Target, a DUF6916 domain-containing protein from Gammaproteobacteria (possibly a single domain of it): MQQISQERFTQHQGSQFEVLAAPDYPLQLEAVNSSTPPSPEFEAFSLNFSGPRPHLPQATYVLQHAELGELALFITPVAERGGRIEYESVFVRQRVA

Starting nanobody: QVQLVESGGGLVQPGGSLRLSCAASGITDDMFLGGWYRQAPGKQRELVARSISGGRIKYADSVKGRFTISRDNDKSTVYLQMNSLKPEDTAVYYCNIIEVQQRGPGGDDSWGQGTQVTVSS

Here is the predicted structure of the unmutated complex.
């Protein structure tokens, strides 16, 4: 699996990801949010997903995306609004370059 | 800079058992998914067992019930317990570690050099 940039995630806001362990459970990428990194060598951002009830437990999931391919993300359920579950994946990683 | 070292392969009789180990260096937490693949002569590399999420593990149909993937929670070490071995299991076995996208610059798949397993009478 190749590293996917924050920009590539942003280009695919609104798109669906398949959860390989739960193929009937669609995750929709709702937002990509920048945050303050701990130092200049790092980048920090988060992905917000939504999905139906019942929620996925907090864990690392292998996802499949039509354009981004296969990727592994640590995903946390953080809220439920309007019958949908909200999830977050937080990134704090070293910049490439 | 993840380095993977497979070990535990060898020559074994049909019905025997082997335990493969994959020691990963350069990994400092347990947010990784471990996997094992194999390649027999003249064939493509195929999935044997891989963690995919939430404690779920995908096994190739040919090894279900005979092989078990596991990991050491205190170390970045992934294991493959192989029981009831058959001549068809003869292959070079490769460890694979998949880093989650949220980790530093290494988002790519990492592979070891492989360990030979030979099942013959």

The target site lay mainly on strands spanning A59 to V62, E70 to F74 and S89 to R93, bordered by helical F9 and loop residues including L20 and A21. Numbering runs sequentially along each chain rather than by an antibody scheme. Every structure and effect here was computed from a prediction of the interface, and none was measured.

Each variant was made from, and compared with, the reference, meaning the best design up to that point. All mutations were in the binder. The initial reference was the starting nanobody, which could not be placed reliably on the target.

P105L, in CDR3, left predicted binding about the same. Leucine freed the backbone from proline's ring and added hydrophobic surface, but the binder still had no reliable pose, and the mutation was not kept.

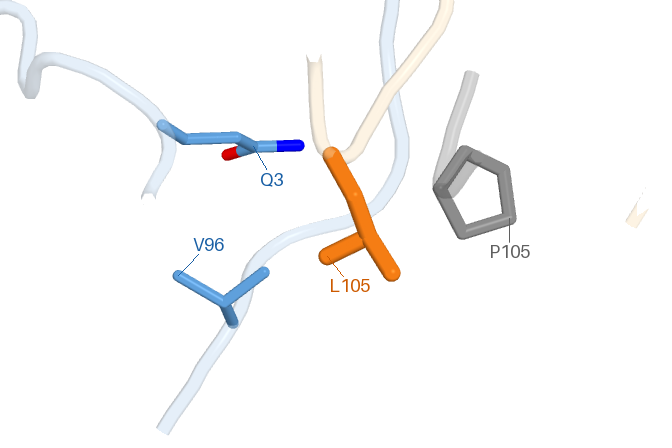
P105L near target Q3 and V96, with the old binder overlaid on the new pose; in close-ups the old side chain is gray, the new one orange and the target blue. Here and below, any dashes link polar atoms that lie close in one sampled model; a bond that most other predictions lack is treated as absent in the text.

With Q102S, G104R and P105A together, the modelled interaction got weaker. These shortened a polar side chain, added a positive charge and removed a proline in CDR3. With no trustworthy pose, none could be singled out.

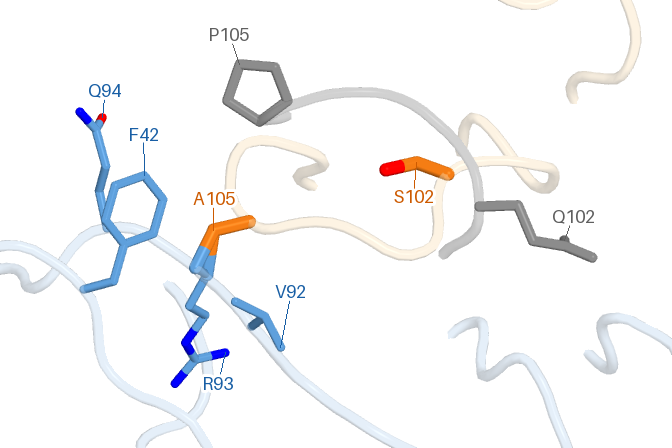
Q102S and P105A with target F42, V92, R93 and Q94.

V100F was predicted to bind worse. It replaced a compact CDR3 side chain with an aromatic ring, but placement stayed too uncertain to say whether the bulk caused a clash.

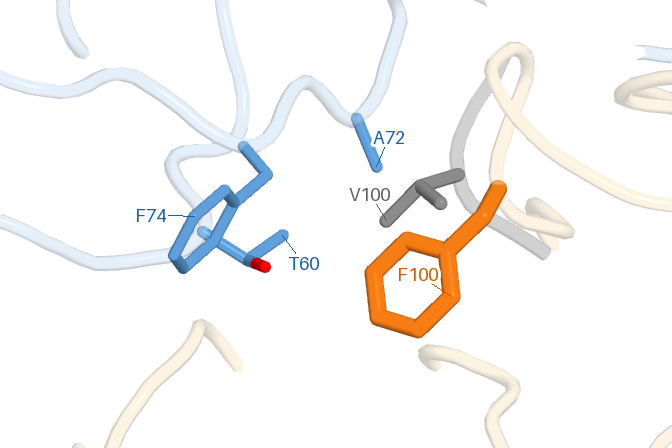
V100F with target T60, A72 and F74.

Combining S53I in CDR2 with I98W and Q101H in CDR3 decreased predicted affinity. All three side chains grew, yet no dependable interface formed to explain the loss.

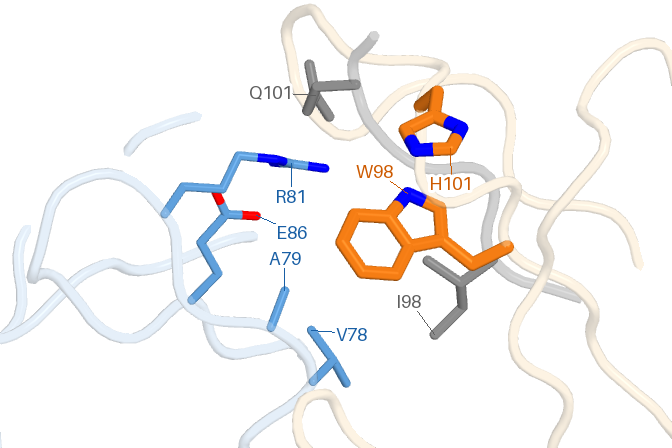
Q101H and I98W with target V78, A79, R81 and E86.

R103E with G104D made the modelled interface deteriorate. The pair turned a positive stretch of CDR3 negative and removed a flexible glycine. The pose remained unresolved, so charge repulsion could not be established.

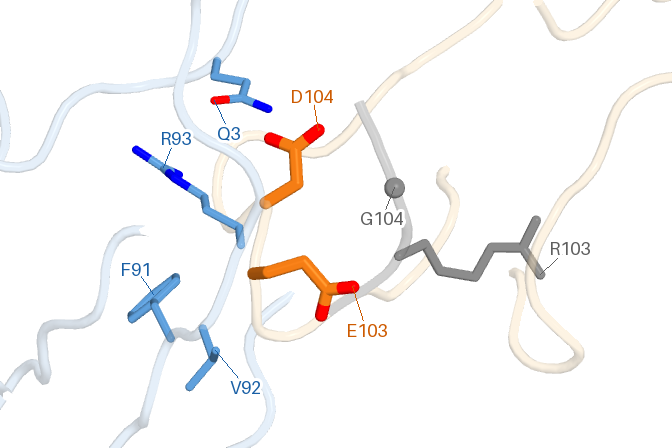
G104D and R103E with target Q3, F91, V92 and R93.

R50L and I52T in CDR2, plus G107E in CDR3, made little difference to predicted binding. Neither the shift toward negative charge nor the rearranged hydrophobic surface settled the binder, and the reference stayed.

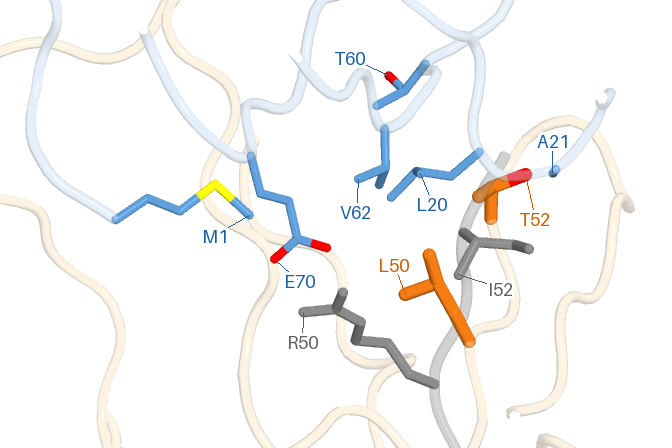
I52T and R50L with target L20, A21, T60, V62 and E70.

For S53R, predicted binding was weaker. A long, charged side chain replaced a small hydroxyl-bearing one in CDR2, with no reliable contacts before or after to interpret.

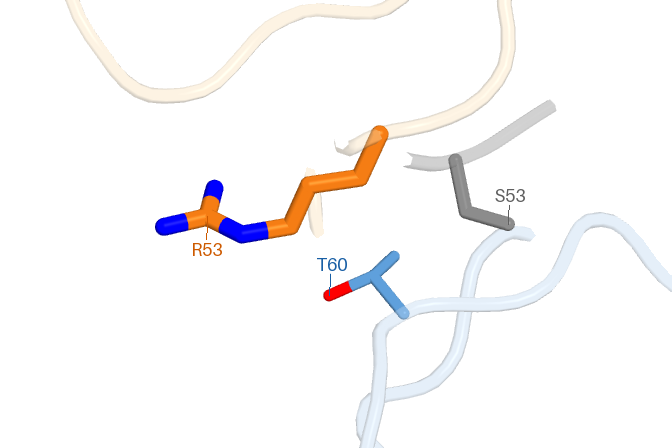
S53R with target T60.

G54I paired with Q101K was predicted to bind worse. It put a branched side chain in place of a CDR2 glycine and a positive charge in CDR3. The binder's position was again uncertain.

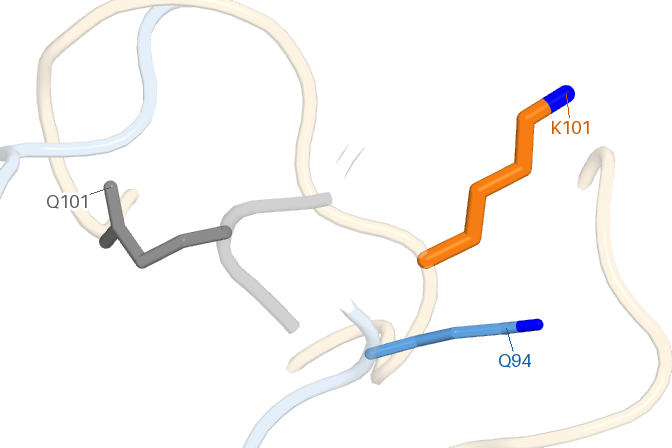
Q101K with target Q94.

Q102F decreased predicted affinity. Exchanging this CDR3 amide for a ring gave up side-chain hydrogen bonding, though there was no credible pose in which to assess the cost.

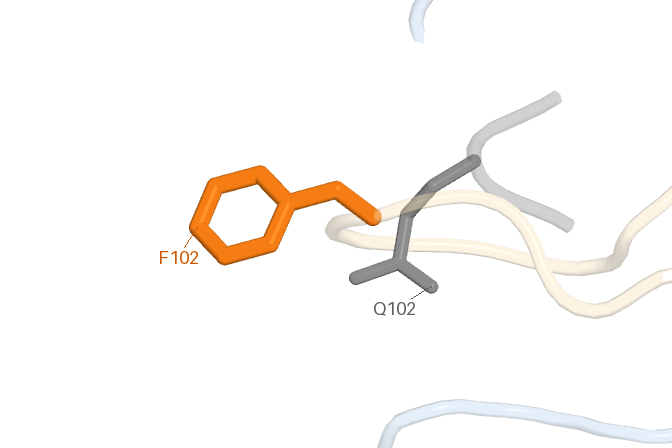
Q102F, with no target residue near enough to draw.

The CDR2 mutations R50S, G54H and R56K weakened the modelled interaction. They removed both arginines and replaced a glycine with a polar ring, without producing a defined interface.

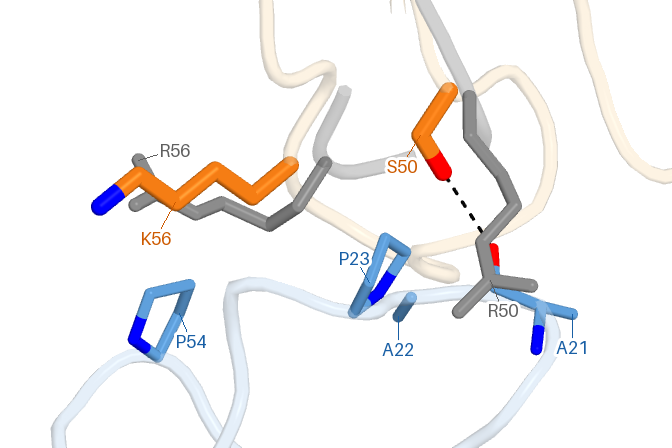
R50S and R56K with target A21, A22, P23 and P54.

After Q101G and Q102V, predicted binding was weaker. CDR3 lost two neighbouring amides and still found no clear seat, so the starting nanobody remained the reference.

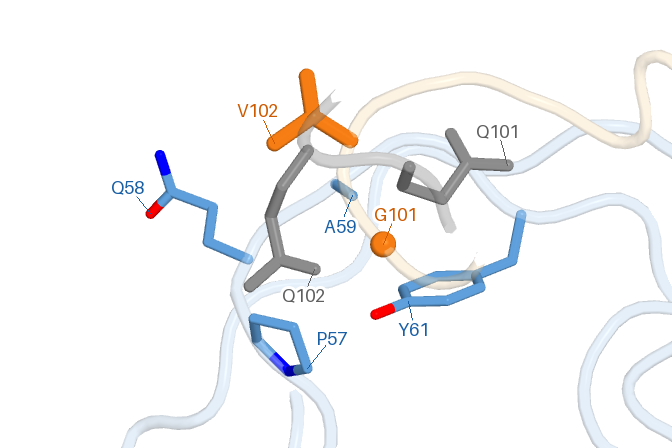
Q101G and Q102V with target P57, Q58, A59 and Y61.

Q101I increased predicted affinity by a large margin and became the reference. The binder now had a well-defined pose, with I101 nestled against target F9, L71, L73 and F91. Its backbone hydrogen-bonded to the backbone of target A72 and also to target R93.

That hydrophobic cluster plausibly suited isoleucine better than glutamine, whose amide is costly to bury, and isoleucine also favors the extended backbone needed to pair with a strand. The earlier histidine, lysine and glycine at 101 fitted this reading, although each came with other mutations.

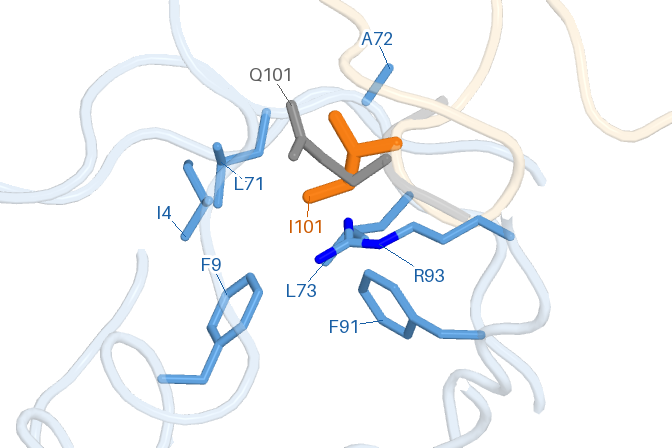
Q101I with target F9, L71, A72, L73, F91 and R93.

G54P with Q102N was predicted to bind far worse, and was dropped. The defined pose disappeared. In the reference, binder G54 had formed a backbone hydrogen bond with target T60. Binder Q102 had lain against target L73, F74, V90 and F91, hydrogen-bonding to the backbones of F74 and V90 and pairing its own backbone with V92.

Proline lacks a backbone NH and asparagine has a shorter reach than glutamine. Either might have disturbed those bonds in this setting, but their effects were not separated.

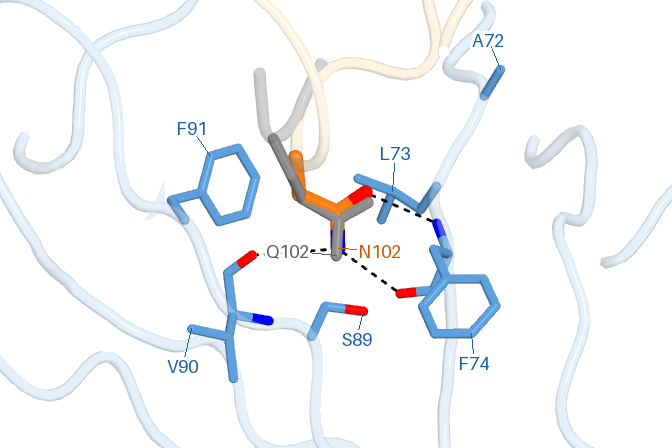
Q102N with target L73, F74, V90 and F91.

With R56W, I101F and P105N, the modelled interface deteriorated sharply, and the reference stood. The binder again lost its placement. R56 and P105 had only grazed target A21 and Q3, whereas I101 had occupied the hydrophobic cluster. A poorly fitting ring at 101 was therefore a reasonable suspect, though not an isolated cause.

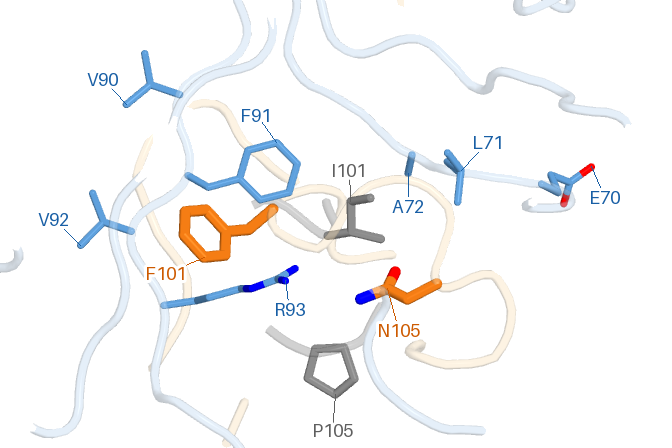
I101F and P105N, overlaid on the earlier design's pose, with target L71, A72, F91 and R93.

V100P alone weakened predicted binding and was not adopted. Valine had rested on target T60, A72 and L73, while proline rested on T60, L73 and F74. The backbone of binder M31, in CDR1, gained a hydrogen bond to target T60. However, binder S53 lost its hydrogen bonds to the backbones of target L20 and V62, along with its packing on V62. The losses in CDR2 may have outweighed the gain.

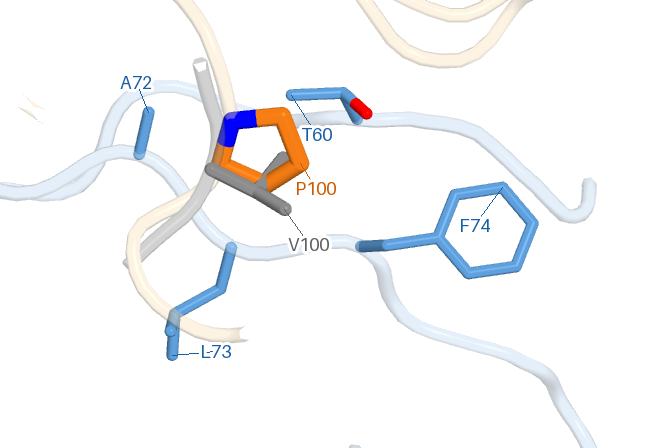
V100P with target T60, A72, L73 and F74.

G54P, V100P and R103K together strengthened the modelled interaction, and all three entered the reference. Binder P54 sat against target A59, replacing glycine's backbone bond to T60. K103 made no lasting contact, where arginine had brushed target V92 and R93. The contact changes at P100, M31 and S53 repeated those seen with V100P alone.

In addition, binder R50 formed a salt bridge with target E70, and binder I52 packed against target L20. These may have compensated for the lost S53 bonds. Since V100P alone was unfavorable, the gain needed G54P, R103K or both.

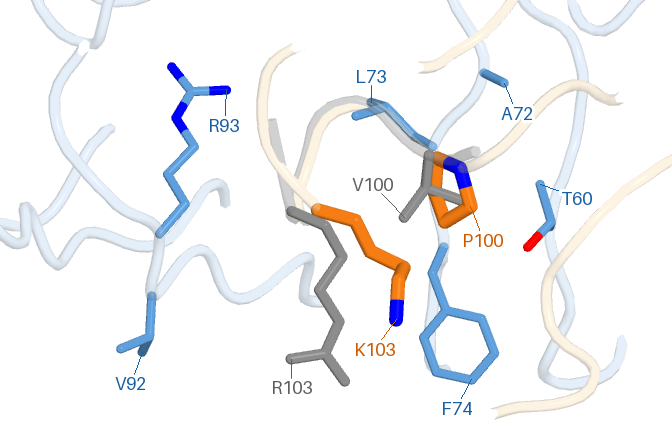
V100P and R103K with target T60, L73, F74, V92 and R93.

S51N with P54R decreased predicted affinity, leaving the reference in place. Binder position 51 only skimmed target V62 with either side chain. At 54, arginine gave up proline's packing on target A59 for a glancing contact with T60. Losing that compact nonpolar contact was the likelier explanation, although both mutations could have contributed.

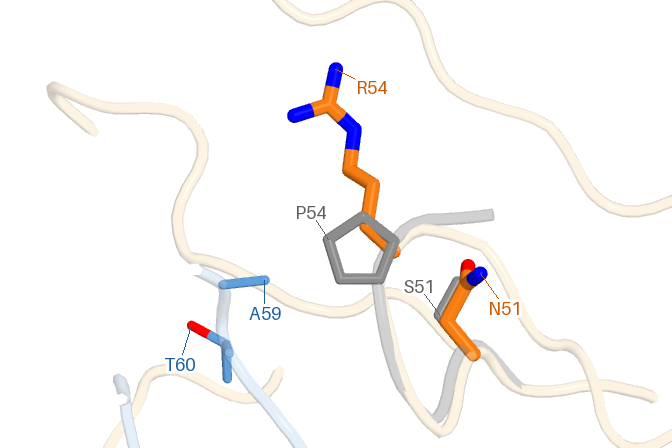
P54R and S51N with target A59 and T60.

S53G plus Q102N was predicted to bind better and became the reference. Binder S53 had packed on target Y61, while glycine made only light contact with A21, T60 and Y61. Binder P54 now reached Y61, perhaps because the smaller neighbour made room.

N102 preserved glutamine's packing on target L73, F74 and F91 and its hydrogen bond to the F74 backbone, and it restored one to the V90 backbone. Binder K103 came to rest on target F74, while I101 lost its bond to R93. Neither mutation was tested alone. The design now held both P54 and N102, the pair that had earlier abolished the pose, so their effect evidently depended on the surrounding residues.

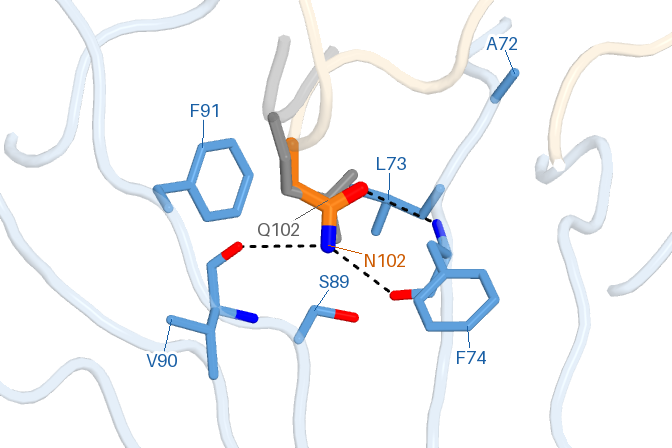
Q102N with target L73, F74, V90 and F91.

L33F in CDR1, R50S in CDR2 and D109I in CDR3 made predicted binding much weaker, and were discarded. The pose shifted. F33 did not maintain leucine's contact with target T60, and S50, lacking a charge, lost the salt bridge to target E70. Binder M31 lost its hold on target T60 and F74, and I52 came off L20.

I109 packed on target V62, E70, L71 and A72, where aspartate had made no consistent contact. Binder F32, R45 and L47 picked up target T60, E70 and A21, respectively. These new contacts apparently could not replace the original arrangement.

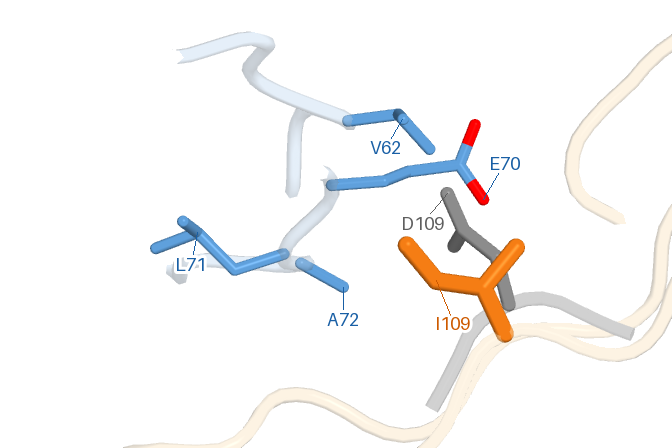
D109I with target V62, E70, L71 and A72, the old binder overlaid on the new pose.

The best design overall carried S53G, G54P, V100P, Q101I, Q102N and R103K. It had a confidently modelled interface and was predicted to bind far better than the start.

Final sequence: QVQLVESGGGLVQPGGSLRLSCAASGITDDMFLGGWYRQAPGKQRELVARSIGPGRIKYADSVKGRFTISRDNDKSTVYLQMNSLKPEDTAVYYCNIIEPINKGPGGDDSWGQGTQVTVSS

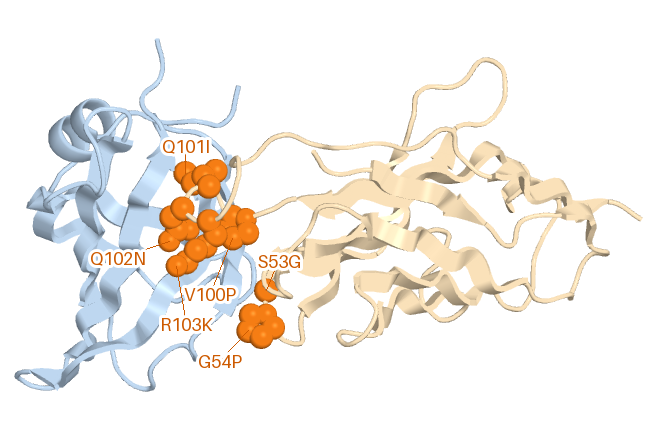
The final complex, with the target pale blue, the binder pale orange and side chains that differ from the start as orange spheres.

Above all, the predictions favored a branched aliphatic side chain at binder 101. Isoleucine there packed on target L71, L73 and F91 and paired its backbone with A72, and it was the only mutation that improved the design when tested alone. Beside it, they favored an amide at 102 that could hydrogen-bond to the backbones of target F74 and V90, and a compact residue at 100 against T60 and L73.

In CDR2, the favored design used a positive R50 opposite target E70, and a hydrophobic I52 on L20, A21 and V62, paired with the V62 backbone. Glycine at 53 accompanied a proline at 54 that covered target A59 and Y61, while R56 bonded to the A21 backbone. In CDR1, M31 and L33 held target T60.

The predictions disfavored phenylalanine at 100 or 102 in the starting nanobody, as well as combinations that put a ring or charge at 101, placed arginine at 54, or altered L33 and R50 together. The prolines at 54 and 100 and the asparagine at 102 were favored only in combination, so they should not be expected to help individually.